Design review: a minibinder for a Paraburkholderia surface-adhesin E family protein

Target sequence, possibly a single domain of the protein: MKGIFVAAIAASTMLTCTVAHADTWGKIIDLNDSVTYVRFPAPTFSVQPIKIWSLQDFKESHLTEGNTWRSRLKLGEYDCANGQTTTKEVIFYEQNMAKGYPVQSMHVDETDAVVPGTLGEAMFKEACKV

Starting binder: DREALKRIVEALPKRFRSSSVRRLLRRIRDSGDPARSKRALTRFLDVYPDNFTEPELEELRRQLDAAR

Computed backbone of the complex, before any changes:
Amino acid sequence: MKGIFVAAIAASTMLTCTVAHADTWGKIIDLNDSVTYVRFPAPTFSVQPIKIWSLQDFKESHLTEGNTWRSRLKLGEYDCANGQTTTKEVIFYEQNMAKGYPVQSMHVDETDAVVPGTLGEAMFKEACKV
Amino acid sequence: DREALKRIVEALPKRFRSSSVRRLLRRIRDSGDPARSKRALTRFLDVYPDNFTEPELEELRRQLDAAR
């Protein structure tokens, strides 16, 4: 009973987008449990708010709802005139420096005021150069 | 400590102006299941760390770990 051969063609379409310098990380914050980096900025013709990818790289693994992750990538928007920040995307990666599989990805889109002394203020100052 | 968990849930909404975030935090408070609330708060701090200082985050995480 071997008259049926089903060739499962798994078409691996790998679209590699090569972007020069888009992946350059600069360290801005060094904390007890993590280091935070920023990726260099959006195109110069962008209007406020400023969009910045940041990467928080943890020294130890975190376990959240059954997923082990070690780095957290965030797309943030910074409204320099109004002192506000918006978290747009958050992605948790299995390994350091956004390596390995993205174990969870969230579209957040939440805006809040910059609070003195917080991690968000440090990011705001870097984004807005103030 | 369950009392610490309750204090955390009551105080956190004040750190945020976003009504969506405040509603999320109130739902966590009102869940009625301490284990679920602990997991949800742990995830919450992982998603929204920016509104805290480093000492605050360390203390919040320590209190959550202790609240069994």

All structures and outcomes here are computed, and no affinity has been measured.

Mutant 1. The starting binder, the first template for comparison, receives Ser20Lys, Asp46Tyr, Asn51Tyr and Leu57His. Asp46 in helix 3 hydrogen-bonds to target Thr64 and Arg72 and lies against Trp69 and Phe92, while the other three only graze the target. The set is predicted to impair binding. No reliable placement of the binder emerges. Tyrosine may be too bulky at 46, but the four mutations cannot be separated.

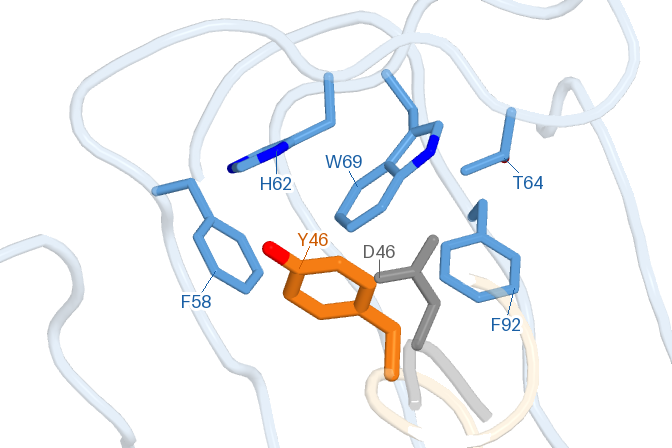
Asp46Tyr near target Phe58, Trp69 and Phe92, with the old side chain gray, the new one orange and target residues blue. These views use one predicted model apiece and draw its polar contacts as dashes; the text counts only contacts that most of the models share.

Mutant 2. Pro49Gln replaces a helix 3 proline resting on target Arg72, and Thr53Ser trims a loop residue touching target Gly117. The pair is predicted to improve binding and becomes the template. Gln49 keeps the Arg72 contact and adds a hydrogen bond to target Gln56, which proline cannot make, while Ser53 only skims the surface. Binder Asn51 also bonds to target Asp112, as Arg17 lets go of it. The glutamine's polar reach is a plausible source of the gain.

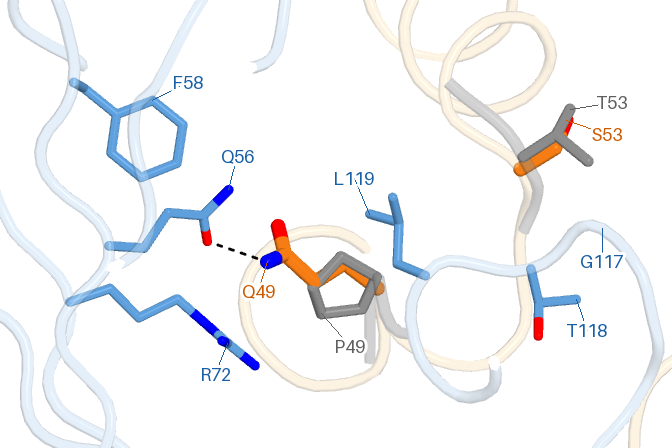
Pro49Gln and Thr53Ser with target Gln56, Arg72 and Gly117.

Mutant 3. Val47Met and Asn51Ser alter helix 3, where Val47 sits against target Phe92 and Met106 and Asn51 bonds to target Asp112. This mutant is predicted to bind more weakly. Met47 keeps the backbone bond to target Arg72 and the Met106 contact but leaves Phe92, and the shorter Ser51 misses Asp112. Either loss could be responsible.

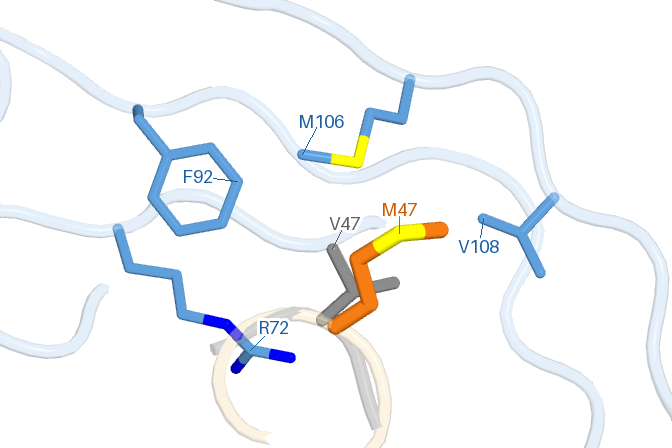
Val47Met among target Arg72, Phe92, Met106 and Val108.

Mutant 4. Ser20Arg lengthens a helix 2 residue that hydrogen-bonds to target Glu110, and Asp65Lys reverses a helix 4 charge with no lasting target partner. The combination is predicted to be helpful and is carried forward. Arg20 forms a salt bridge with Glu110 and bonds to the backbone of target Val108 and Asp109, while Lys65 stays free. A long, positive hydrogen-bond donor probably suits this acidic stretch.

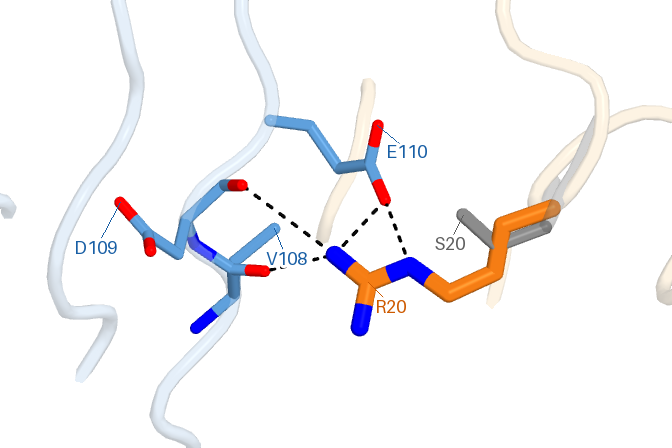
Ser20Arg beside target Val108, Asp109 and Glu110.

Mutant 5. Phe16Leu and Phe52Gln remove two aromatic rings from the binder's loops. Phe16 brushes target Asp112, and Phe52 makes a backbone-to-backbone bond with target Leu119. Together they are predicted to impair binding severely. Gln52 keeps that bond and Leu16 loses only a marginal contact, but binder Val21 and Arg43 shed contacts elsewhere. The rings may support the binder's own shape, since their direct contacts explain little.

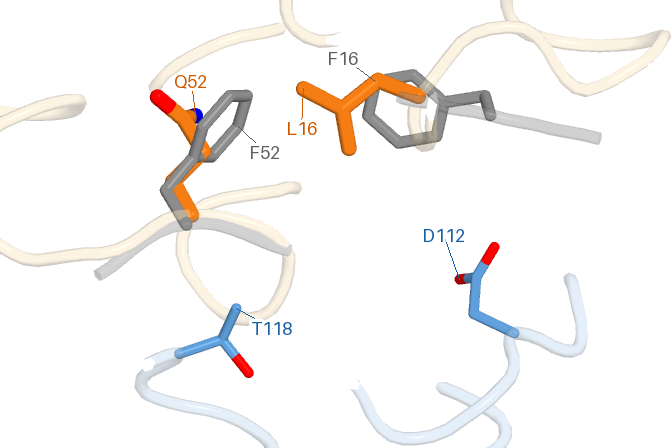
Phe52Gln and Phe16Leu with target Asp112 and Thr118.

Mutant 6. Arg43Glu changes a helix 3 residue that touches target Thr64 and Met106 and forms a salt bridge with Glu65. Glu54Ala shortens a helix 4 residue that meets target Leu31 and the Asn32 backbone. The result is predicted to bind more tightly and becomes the template. Glu43 stays on Thr64 and bonds to the Glu65 backbone, while Ala54 makes little contact. Binder Glu58 settles closer to Asn32, and Asp46 switches its bond from Thr64 to target His62. Removing an acid near target Asp33 may outweigh the lost salt bridge.

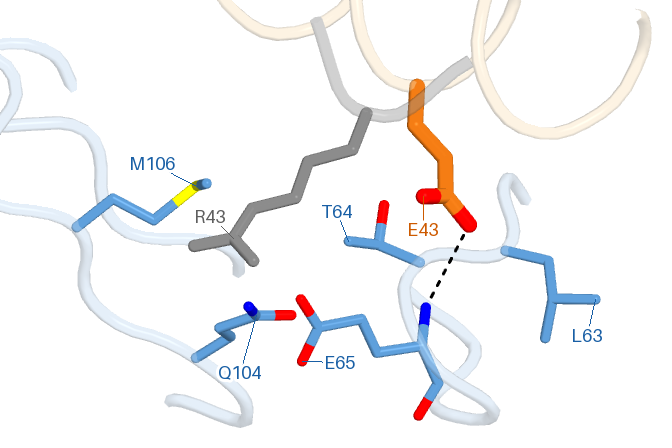
Arg43Glu with target Thr64, Glu65 and Met106.

Mutant 7. Glu43Met and Asp46Ala remove two acids from helix 3. Glu43 meets target Thr64 and Glu65, and Asp46 bonds to target His62 and Arg72 while lying against Trp69 and Phe92. The pair is predicted to be harmless but no improvement, so the template stays. Met43 spreads over target Trp69, Phe92, Gln104 and Met106, and Ala46 nestles against Phe58, Trp69 and Phe92. The new nonpolar contact seems to balance the lost polar bonds, including the one from Val47's backbone to Arg72.

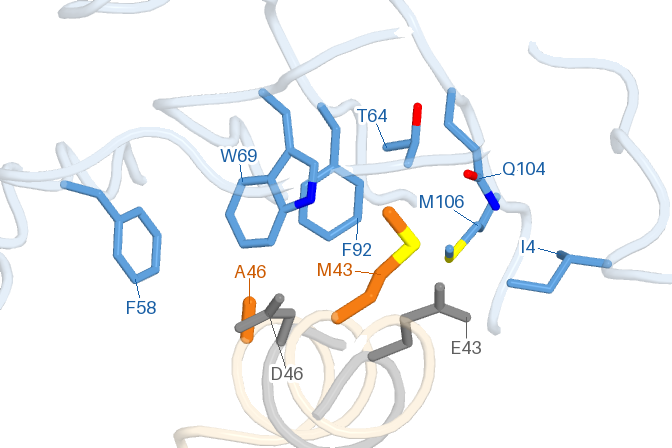
Asp46Ala and Glu43Met with target Phe58, Trp69, Phe92 and Met106.

Mutant 8. Arg39Asn, at a helix 3 position with no persistent contact, accompanies Glu43Met, which replaces the acid beside target Thr64 and Glu65. These mutations are predicted to be very harmful. Asn39 grazes target Leu63, and Met43 reaches only Thr64 and Phe92. Binder Asp46 loses its bond to His62, and Glu58 loosens on target Asn32. With Asp46 still present, methionine may give up a polar bond without seating fully.

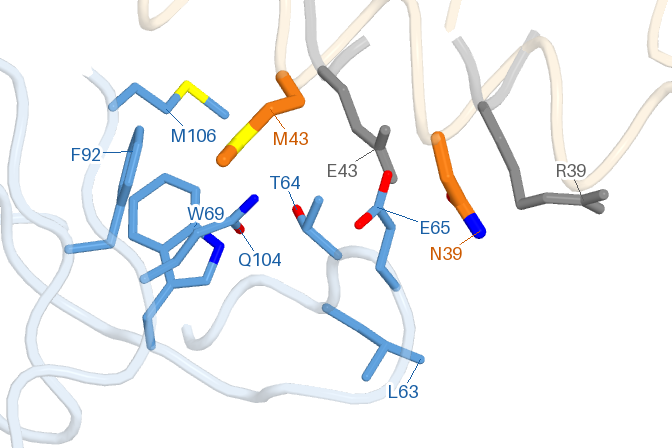
Glu43Met and Arg39Asn with target Leu63, Thr64 and Phe92.

Mutant 9. Glu43Met is now paired with Glu58Asn in helix 4. Glu43 bonds to the backbone of target Glu65, and Glu58 to both the side chain and backbone of target Asn32. Much weaker binding is predicted. Met43 touches target Thr64, Phe92, Gln104 and Met106 but not Trp69, Asn58 slips off Asn32, and Asp46 again releases His62. The methionine's contacts apparently cannot repay these losses.

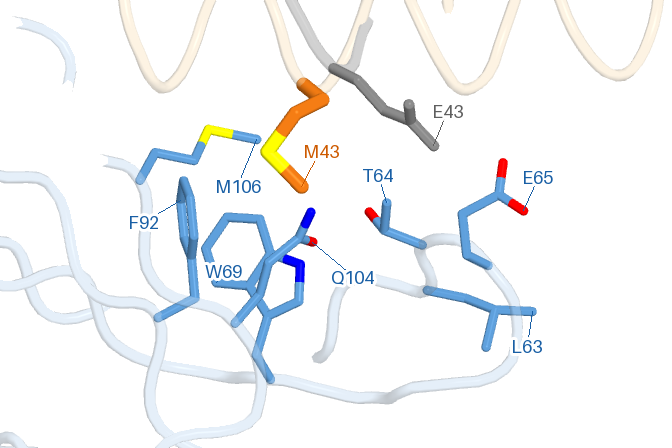
Glu43Met with target Thr64, Trp69, Phe92, Gln104 and Met106.

Mutant 10. Arg61Thr changes the helix 4 residue that forms a salt bridge with target Asp33, while Glu43Met again replaces the contact with target Thr64 and Glu65. This is predicted to impair binding greatly. Thr61 scarcely reaches Asp33, Met43 meets only Phe92, and binder Ser18 and Val21 leave target Glu110. The missing salt bridge and a poorly seated methionine could both contribute.

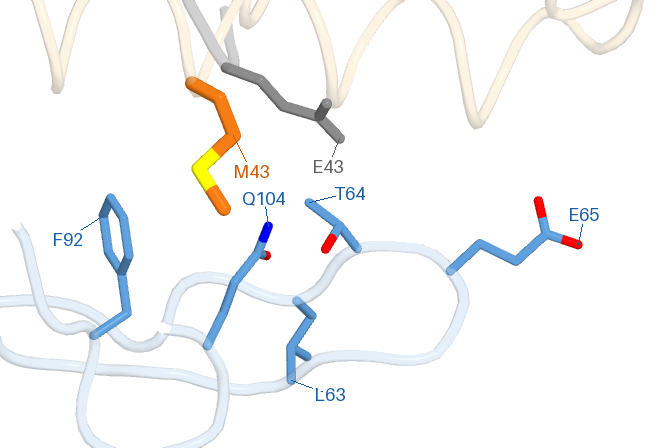
Glu43Met with target Thr64, Glu65 and Phe92.

Mutant 11. Thr42Ile enlarges a helix 3 residue that stands clear of the target, and Glu43Met replaces its neighbor at target Thr64 and Glu65. The mutant is predicted to bind far more weakly. Ile42 only brushes target His62, Met43 touches Thr64 and Phe92, and Asp46 loses its His62 bond. Neither new side chain reaches target Trp69, perhaps because the aspartate prevents a closer approach.

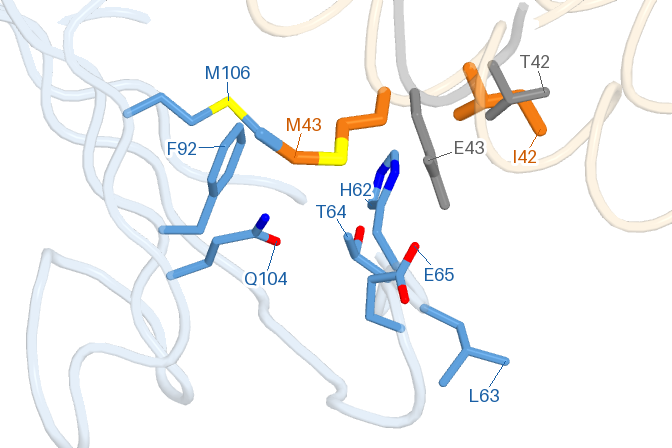
Glu43Met and Thr42Ile with target His62, Thr64 and Phe92.

Mutant 12. Asp50Asn neutralizes the helix 3 partner of target Lys74, and Glu58Asp shortens the residue bonded to target Asn32. The pair is predicted to be harmful. Asn50 keeps its backbone bond to target Gly120 but loses the salt bridge. Asp58 holds the Asn32 backbone but brings its negative charge close to target Asp33, and the binder's hold around Glu110 also loosens. Both electrostatic changes look unfavorable, though neither is isolated.

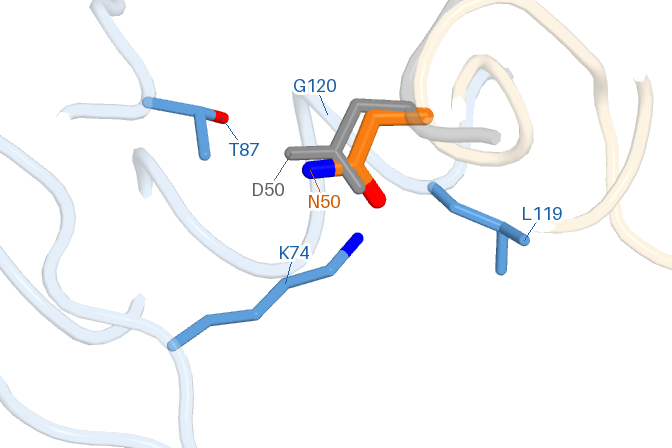
Asp50Asn with target Lys74, Leu119 and Gly120.

Mutant 13. Ser18Asn, Tyr48Arg, Gln49Arg and Lys65Tyr come together. Ser18 bonds to target Glu110, Tyr48 covers Val108 and Glu110, Gln49 meets Gln56 and Arg72, and Lys65 now pairs with target Glu60. The set is predicted to impair binding. Arg48 and Arg49 gain salt bridges to Glu110 and Asp33 respectively, and Asn18 and Tyr65 find hydrogen bonds along the target backbone. However, Arg20 loses Glu110, and the Val108 and Glu60 contacts go. Arg48 may simply compete with Arg20 for one acid.

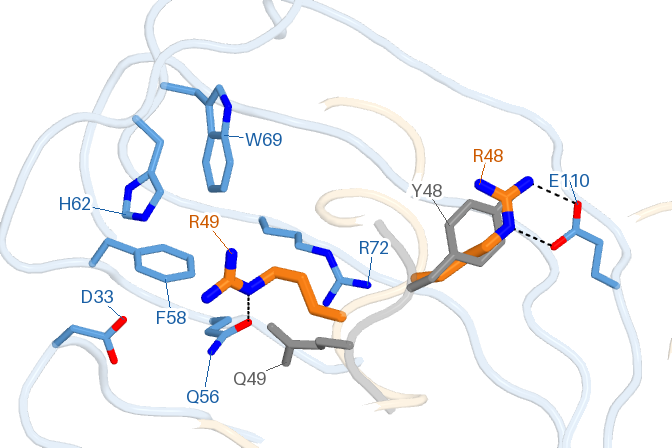
Gln49Arg and Tyr48Arg with target Asp33, Gln56, Arg72 and Glu110.

Mutant 14. Arg20Lys swaps the base that engages target Glu110 and the Val108 backbone, and Glu58Ala truncates the partner of target Asn32. Binding is predicted to be weaker. Lys20 reproduces the arginine's interactions, whereas Ala58 leaves the interface. The loss at Asn32 is therefore the likelier cause.

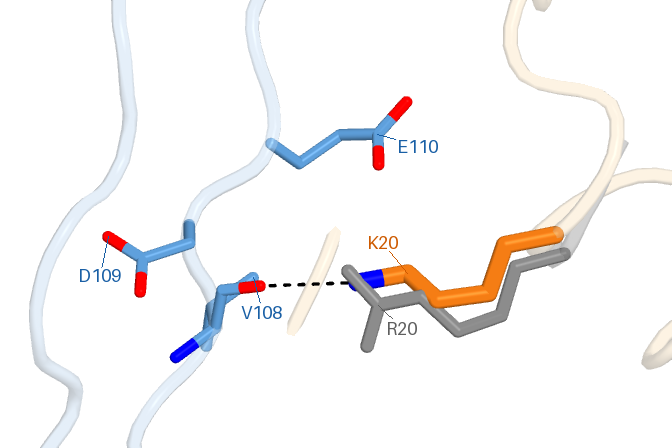
Arg20Lys beside target Val108, Asp109 and Glu110.

Mutant 15. Thr42Ile, Glu43Met, Asp46Ala and Glu58Asn are combined. In the template, Thr42 is free, Glu43 meets target Thr64 and Glu65, Asp46 meets His62, Trp69, Arg72 and Phe92, and Glu58 holds Asn32. The combination is predicted to improve binding and becomes the template. Ile42 lies against target His62 and Trp69, Met43 covers Thr64, Trp69, Phe92, Gln104 and Met106, and Ala46 fits against Phe58, Trp69 and Phe92. Asn58 keeps a bond to the Asn32 backbone, while Val47 moves its backbone bond from Arg72 to Lys74 and gains target Val90. Every Met43 mutant retaining Asp46 fares badly, so the small alanine probably lets its nonpolar neighbors settle in. The advance over mutant 7 comes from Ile42, Asn58 or both.

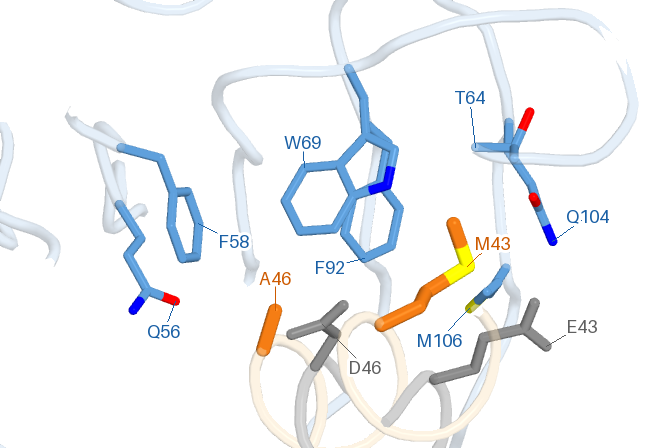
Asp46Ala and Glu43Met with target Phe58, Trp69, Phe92, Gln104 and Met106.

Mutant 16. Arg61Gln and Lys65Arg alter helix 4, where Arg61 pairs with target Asp33 and touches Phe58, and Lys65 pairs with target Glu60. The exchange is predicted to be harmless, with no clear gain, and is not kept. Gln61 largely withdraws, but Arg65 takes over the salt bridge to Asp33. That acid can apparently be served from either position.

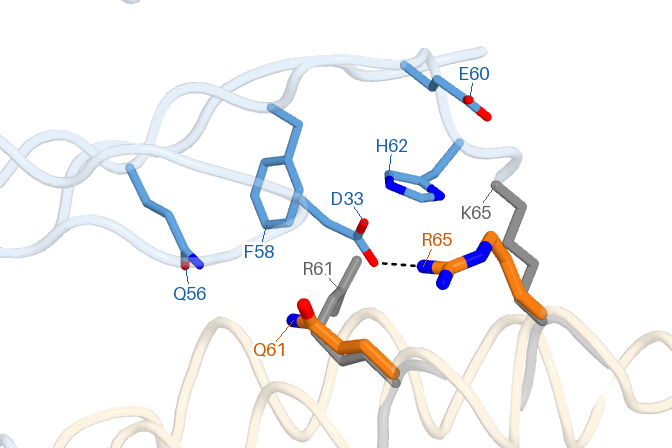
Arg61Gln and Lys65Arg with target Asp33, Phe58 and Glu60.

Mutant 17. The mutations are Arg39Lys, Ala46Gly, Tyr48Ala and Ala54Leu. Arg39 touches target Leu63, Ala46 sits among Phe58, Trp69 and Phe92, Tyr48 covers Val108 and Glu110, and Ala54 grazes Leu31 and Leu119. They are predicted to be severely harmful. The modelled placement is too uncertain to assign contacts. Glycine can destabilize a helix, and Gly46 and Ala48 both remove contact surface, but no single cause can be established.

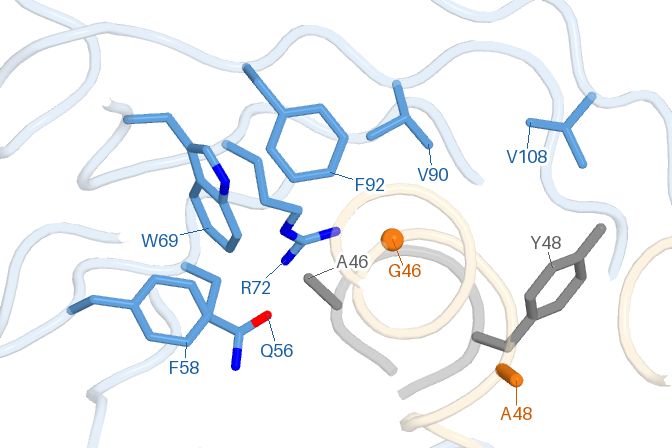
Ala46Gly and Tyr48Ala, overlaid on the template's pose, with target Phe58, Trp69, Phe92 and Val108.

Mutant 18. Val21Lys changes a helix 2 residue against target Glu110, and Gln49Thr shortens one that now bonds to target Thr36 and Gln56 and touches Leu119. Binding is predicted to be about the same, and the template stays. Lys21 forms salt bridges with target Glu110 and Asp112, while Thr49 trades the glutamine's partners for a bond to target Lys74. Gains and losses may cancel, or both positions may be tolerant.

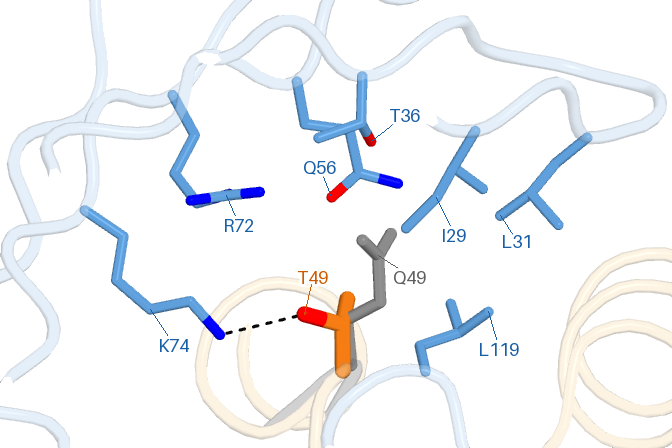
Gln49Thr with target Thr36, Gln56, Lys74 and Leu119.

Mutant 19. Ala46Val and Val47Asn change the middle of helix 3. Ala46 meets target Phe58, Trp69 and Phe92, while Val47 meets Val90, Phe92 and Met106 and bonds through its backbone to Lys74. This mutant is predicted to bind much more weakly. Val46 exchanges Phe58 for Arg72, Asn47 keeps only a glancing contact with Phe92, and contacts around Glu110 fall away too. A polar amide probably suits this nonpolar patch poorly, and the larger Val46 may push the helix outward.

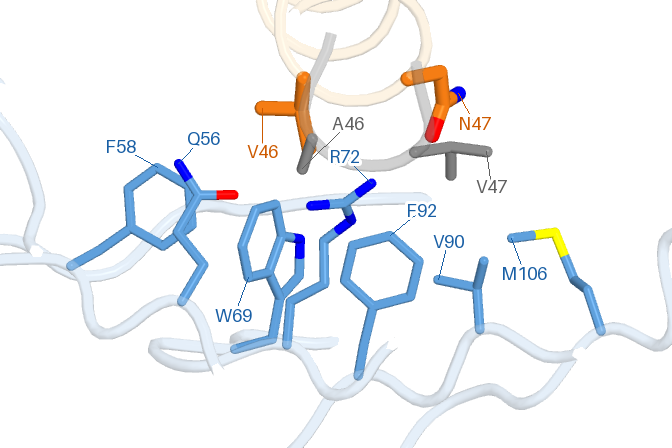
Ala46Val and Val47Asn with target Phe58, Trp69, Val90, Phe92 and Met106.

The best design is mutant 15, which also carries the mutations of mutants 2, 4 and 6. Its interface is modelled with confidence, and it is predicted to bind far more tightly than the starting binder.

Final binder: DREALKRIVEALPKRFRSSRVRRLLRRIRDSGDPARSKRALIMFLAVYQDNFSAPELNELRRQLKAAR

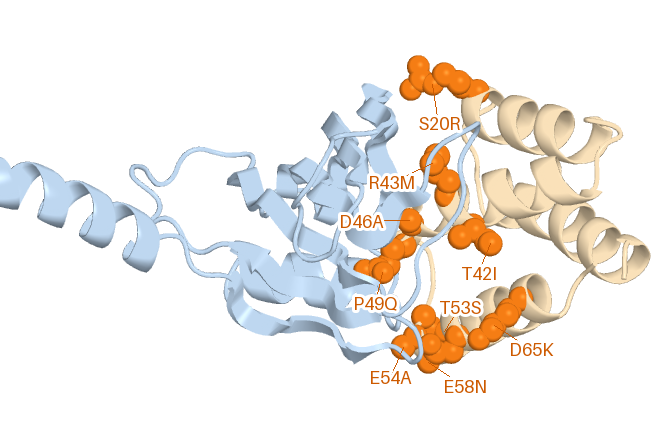
The final complex, with the target pale blue, the binder pale orange and side chains that differ from the start as orange spheres.

The predictions favor a nonpolar face on binder helix 3 against target Phe58, Trp69, Val90, Phe92 and Met106. Ile42, Met43, a small Ala46 and a compact Val47 form that face and work as a set. Nearby, they favor a neutral polar residue at binder position 49, an acid at 50 for target Lys74, and Asn51 for target Asp112. The backbone bonds from binder 50 and 52 to target Gly120 and Leu119 are worth preserving.

On the flanks, the predictions favor a long basic residue at binder position 20 for target Glu110, with Tyr48 covering Val108. Helix 4 does best with a hydrogen-bonding residue at 58 that reaches target Asn32 and a base at 61 or 65 for target Asp33. They argue against Met43 alongside Asp46, a bulky residue or glycine at 46, a polar residue at 47, acids close to target Asp33, and losing both Phe16 and Phe52. Because every mutant carries several mutations, these preferences remain inferences from combinations.